# Mutating a minibinder against an Algibacter DUF4760 protein

The surface this binder covered was a stretch of helices and neighbouring loops on a DUF4760 domain-containing protein from Algibacter. It mixed hydrophobic side chains, including tyrosine, proline and isoleucine, with polar and acidic ones. All structures and binding effects here were computed, not measured in a laboratory.

Target sequence: MGTYWLITAIILGAIFTYLNNQKKFVDSFYKNLTDEQLYKETIIILNKILALHDKNSDFIYSGLEDYDDLKQTISVYKESLIKYNFETILKLRSDFAPTGLFQELSIQNEWTEAYTELVDKFNIIYNTIEERLKNYS

Starting binder, 80 residues: MRKRRFKTKEEIIKYFEQHIKLHYRWLRKGGNVENAEEYLIAFLFALIEEEKKLSKEFSPKDFEEIEKEAIEFIKELVKQ

Each variant was built on the baseline, the best design so far, and compared with it. Mutations always refer to the binder.

1. The Arg2→Trp and Gln18→Tyr variant was predicted to bind far more weakly than the baseline. Arg2, in a binder loop, had rested on the target's Ile60, and Gln18, in the first helix, on its Ile107. The two aromatic rings may have been too bulky, but the variant had no reliable pose in which to check.

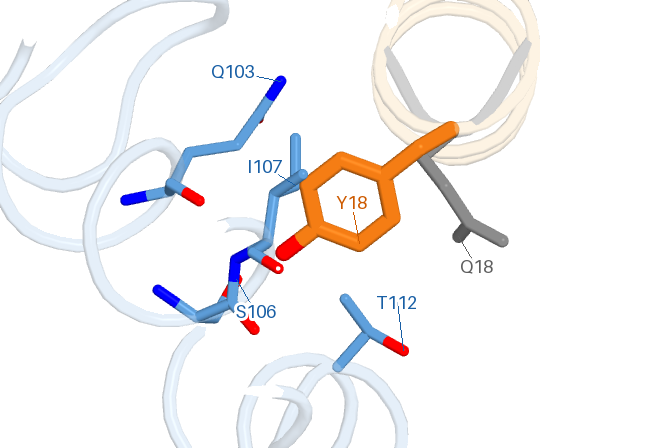
Gln18→Tyr overlaid on the baseline pose near target Gln103, Ser106, Ile107 and Thr112, with the old side chain gray, the new one orange and target residues blue. Each close-up shows one of several predicted models, with close polar atoms joined by dashes; a bond that most other predictions lack is treated as absent in the text.

2. Predicted binding worsened with Arg25→Phe and Lys29→Arg. Both first-helix residues had formed salt bridges with the target's Asp120. Arg29 kept its bridge and reached the target's Asn21 and Phe25, while the binder's new phenylalanine lay against Thr116 and Val119 with no charge to offer. Binder Tyr15 and His19 also lost their hydrogen bonds to target Glu104. The new contacts apparently did not repay these losses.

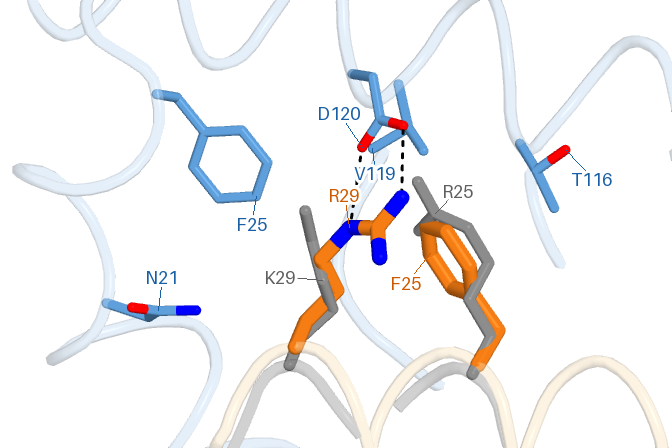
Arg25→Phe and Lys29→Arg with target Asn21, Phe25, Thr116, Val119 and Asp120.

3. Arg2→His with Leu22→Gln probably impaired binding severely, according to the prediction. Leu22, in the first helix, had nestled against the target's Gln103, Ile107 and Tyr115. A polar amide could suit that largely hydrophobic spot poorly, though no dependable pose emerged and His2 may have contributed.

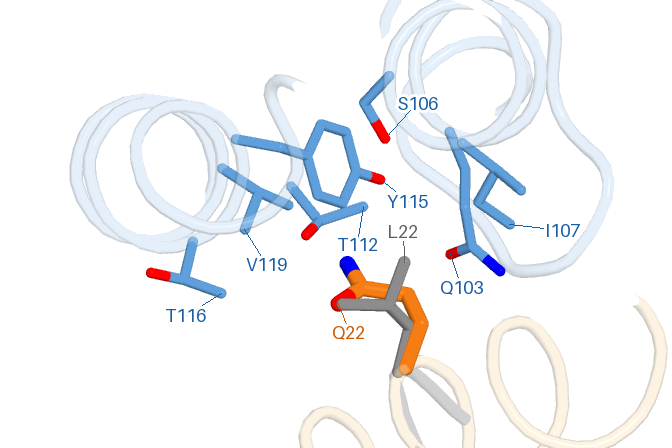
Leu22→Gln overlaid on the baseline pose near target Gln103, Ile107 and Tyr115.

4. Against the target, Arg2→Phe and His19→Met made for a worse predicted binder. His19, in the first helix, had touched the target's Thr99 and Ile107 and hydrogen-bonded to Glu104. Methionine could not supply that bond, a plausible cost, but the complex was too uncertain to separate the two mutations.

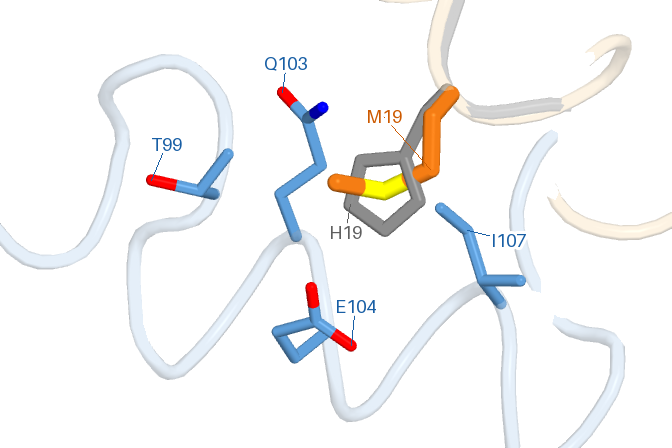
His19→Met overlaid on the baseline pose near target Thr99, Gln103, Glu104 and Ile107.

5. The Tyr15→Arg and Leu22→Tyr variant came out far weaker than the baseline in the model. Tyr15, in the first helix, had spanned the target's Tyr61 and Ile107 while hydrogen-bonding to Glu104. Losing that ring or crowding Leu22's niche could each have hurt, and the binder found no convincing placement.

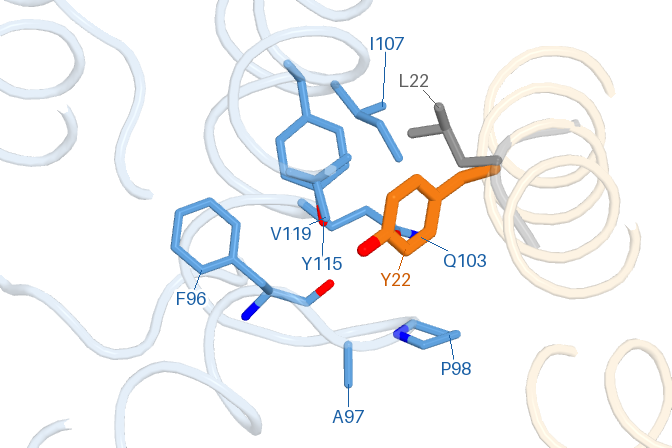
Leu22→Tyr overlaid on the baseline pose near target Pro98, Gln103, Ile107 and Tyr115.

6. Computed binding declined with Arg4→Ser and Arg25→His. The loop residue Arg4 had paired with the target's Asp58, and Arg25 with its Asp120. Serine and a mostly neutral histidine would be unlikely to sustain those salt bridges, although there was no trustworthy pose to confirm it.

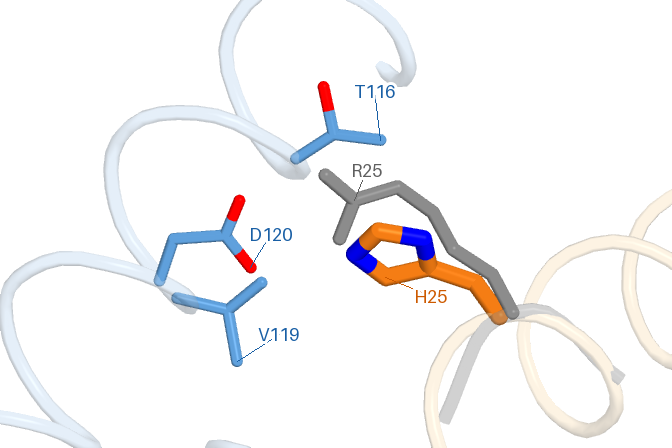
Arg25→His overlaid on the baseline pose near target Thr116, Val119 and Asp120.

7. His23→Thr with Tyr39→Asp was predicted to improve binding greatly, and both mutations entered the baseline. In the first helix, Thr23 kept histidine's contact with the target's Pro98 and added a hydrogen bond to Gln103. The binder shifted, bringing its His19 against Gln103 and its Phe43 against Pro98. The smaller side chain may have allowed a closer fit. Position 39, in the second helix, had no lasting target contact before or after, but an indirect contribution could not be excluded.

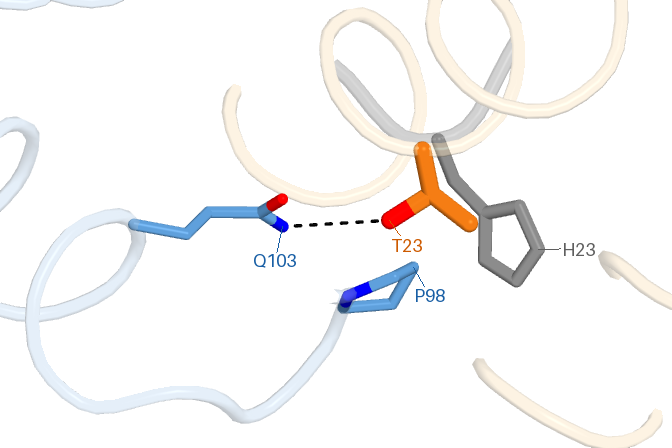
His23→Thr with target Pro98 and Gln103.

8. Trp26→Leu and Leu54→Val made for a much worse binder in the prediction. In the first helix, Trp26 had covered the target's Pro98, whereas leucine lay against Thr116 and Val119. In the second, the shorter Val54 lost hold of target Tyr61. As the binder moved, its Tyr15 left Ile107 and its Arg25 lost the bridge to Asp120. Shrinking both side chains may have removed supports at opposite ends of the site.

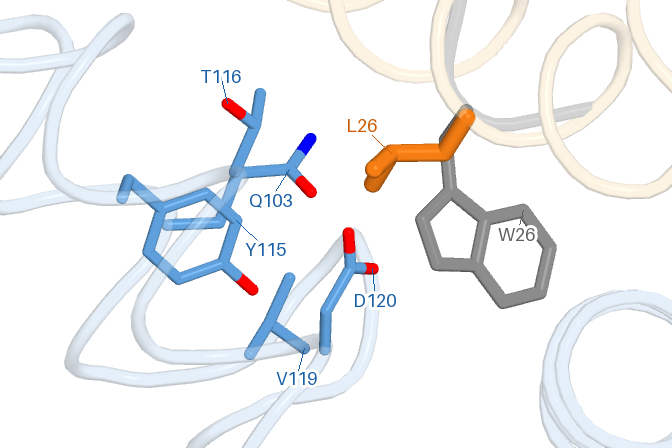
Trp26→Leu with target Gln103, Tyr115, Thr116, Val119 and Asp120.

9. The Gln18→Arg and Lys29→Ile variant was expected to bind more weakly than the baseline. The pose moved, with Arg18 still leaning on the target's Ile107. Ile29 only grazed target Asp120 and Asn123, so the loss of lysine's salt bridge was the likelier cost.

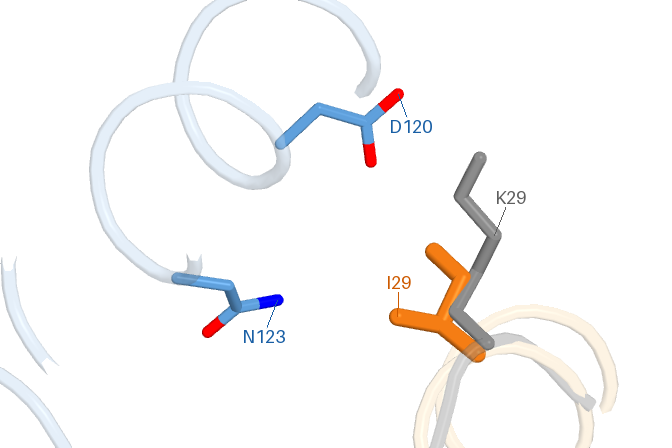
Lys29→Ile with target Asp120 and Asn123.

10. Predicted binding improved with Arg4→Ser and Leu54→Arg, and the pair was carried forward. By this stage Arg4 had no stable target contact to lose, and serine merely brushed the target's Tyr61. Arg54 lay against Tyr61 as leucine had. Arginine's long chain and flat, charged tip can suit an aromatic ring, but the contacts did not clearly explain the gain.

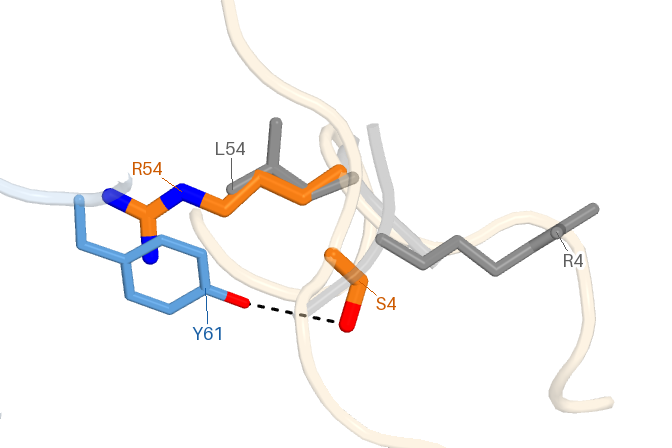
Leu54→Arg and Arg4→Ser with target Tyr61.

11. Tyr15→Arg with Lys29→Ser probably weakened binding sharply, as modelled. Arg15 still touched the target's Tyr61 and Ile107 and formed a salt bridge with Glu104, while Ser29 gave up the bridge to Asp120. Binder Arg5 and Glu51 lost a contact and a hydrogen bond, respectively, with Tyr61, and His19 stopped packing against Gln103. The new charge pair apparently could not make up for the missing ring and lysine.

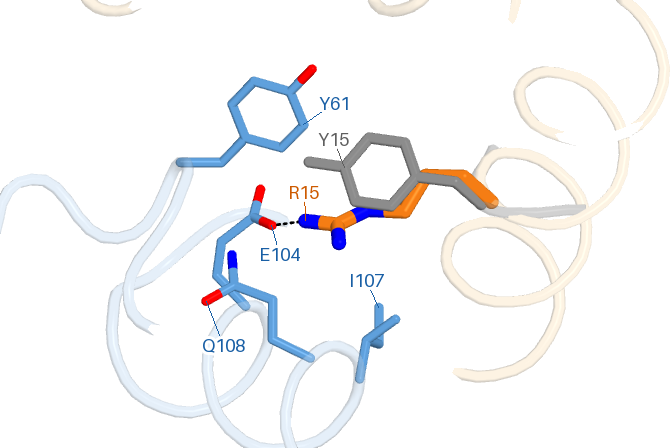
Tyr15→Arg with target Tyr61, Glu104, Ile107 and Gln108.

12. Tyr15→Val and Lys29→Leu gave a far worse predicted binder. Val15 scarcely reached the target's Ile107 and lost Tyr61 and Glu104, while Leu29 could not pair with Asp120. In the shifted pose, binder Trp26 gained contacts with Phe96, Ala97 and Val119, but His19 and Thr23 lost their hydrogen bonds to Gln103. Hydrophobic contact alone seemed a poor substitute for these polar links.

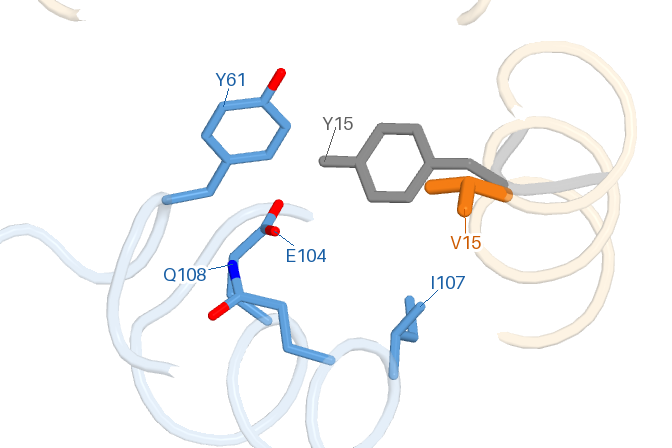
Tyr15→Val with target Tyr61, Glu104, Ile107 and Gln108.

13. The His19→Tyr and Arg54→Met variant was computed to bind much more weakly than the baseline. His19 had been hydrogen-bonding to both Gln103 and Glu104 on the target, and tyrosine kept only the Glu104 bond. Met54 stayed on target Tyr61, but the binder shifted and its Tyr15 no longer packed against Glu104. The larger ring at 19 may have disturbed the fit, though losing Arg54 could also have mattered.

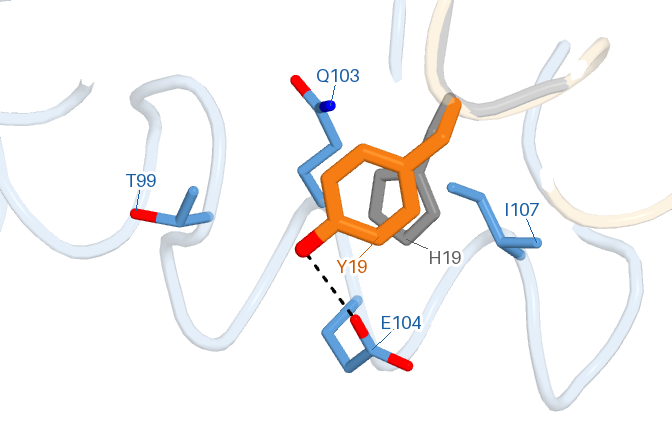
His19→Tyr with target Thr99, Gln103, Glu104 and Ile107.

14. Modelled binding worsened with Asn32→Gln and Glu51→Lys. Loop position 32 made no consistent target contact in either form. In the second helix, Lys51 traded glutamate's hydrogen bond to the target's Tyr61 for a salt bridge with Glu104. The pose changed, and binder Arg54 bonded to Tyr61's backbone while Arg5 lost contact with that residue. The original arrangement around Tyr61 may have been worth more than the added charge pair.

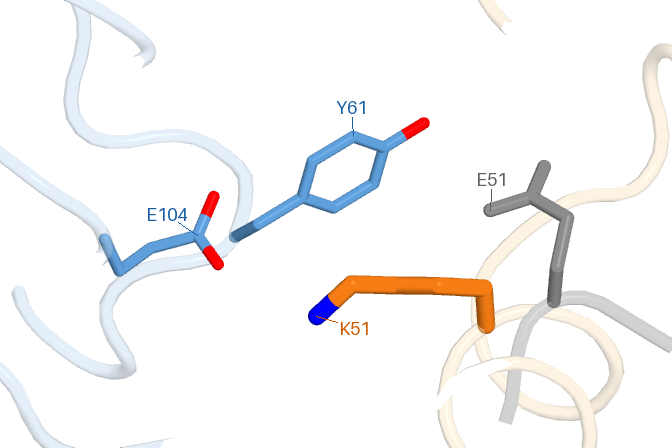
Glu51→Lys with target Tyr61 and Glu104.

15. Arg2→Lys with Trp26→Tyr probably made little difference to predicted binding, and the baseline stayed. Lys2 dropped only arginine's faint contacts with the target's Ile60 and Leu64. Tyr26 kept a ring on Pro98 and, in a shifted pose, hydrogen-bonded to target Asn20 and the backbone of Phe16. Binder Thr23 and Leu27 also reached Phe16. Either aromatic seemed able to serve at 26, with no clear benefit from the extra contacts.

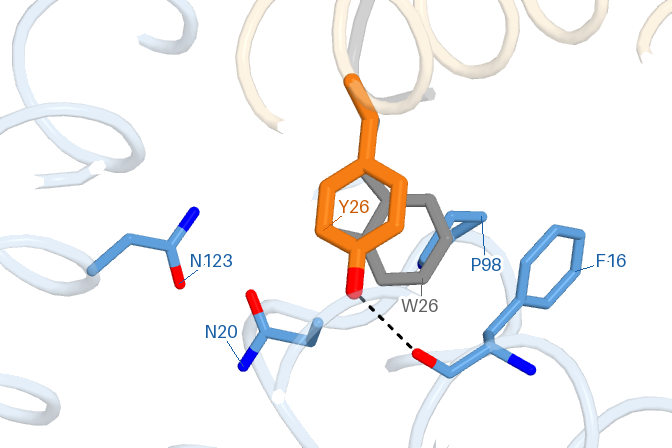
Trp26→Tyr with target Phe16, Asn20, Pro98 and Asn123.

16. His19→Ile and Arg54→Met made for a much worse binder in the model. Ile19 touched only the target's Ile107, losing both hydrogen bonds, and Met54 came away from Tyr61. As the binder moved, its Arg5 lost a salt bridge to Asp58, Thr23 its bond to Gln103, and Phe43 its contact with Pro98. This suggested that His19 helped seat the binder, although Arg54→Met again prevented a clean attribution.

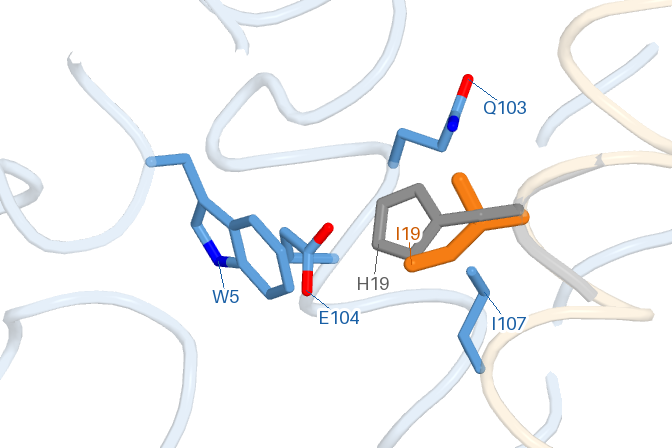
His19→Ile with target Gln103, Glu104 and Ile107.

The best design overall was variant 10, carrying Arg4→Ser, His23→Thr, Tyr39→Asp and Leu54→Arg. It was predicted to bind far better than the starting binder, with a confidently modelled interface.

Final sequence: MRKSRFKTKEEIIKYFEQHIKLTYRWLRKGGNVENAEEDLIAFLFALIEEEKKRSKEFSPKDFEEIEKEAIEFIKELVKQ

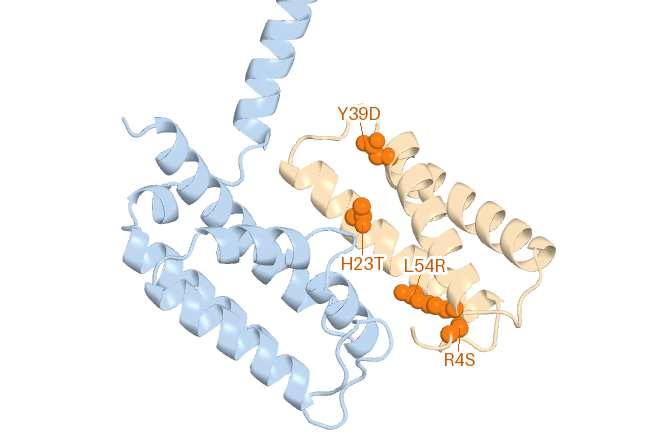
The whole final complex, with the target pale blue, the binder pale orange and the side chains that differ from the start as orange spheres.

So what did this target want from a binder? Mutations came in pairs, so each preference is an inference. At the centre, the predictions favoured side chains that both packed and hydrogen-bonded: tyrosine at 15 for the target's Tyr61, Glu104 and Ile107, histidine at 19 for Gln103 and Glu104, and a small threonine at 23 for Pro98 and Gln103. Beside them, they favoured a medium-sized hydrophobic leucine at 22 against Ile107 and Tyr115, with Gln18 also on Ile107.

Around the target's Pro98, the preferred design placed an aromatic ring at 26, either tryptophan or tyrosine, along with Phe43. Target Asp120 was best met by long, positive side chains, Arg25 and Lys29. At the other end, binder Arg5, Phe6, Glu51 and Arg54 surrounded Tyr61, with Arg5 also pairing with Asp58.

The predictions argued against replacing Tyr15, His19 or Leu22, removing the charge at 25 or 29, reversing it at 51, or putting valine or methionine at 54. They also gave little reason to chase a new salt bridge or hydrophobic contact at the expense of existing hydrogen bonds.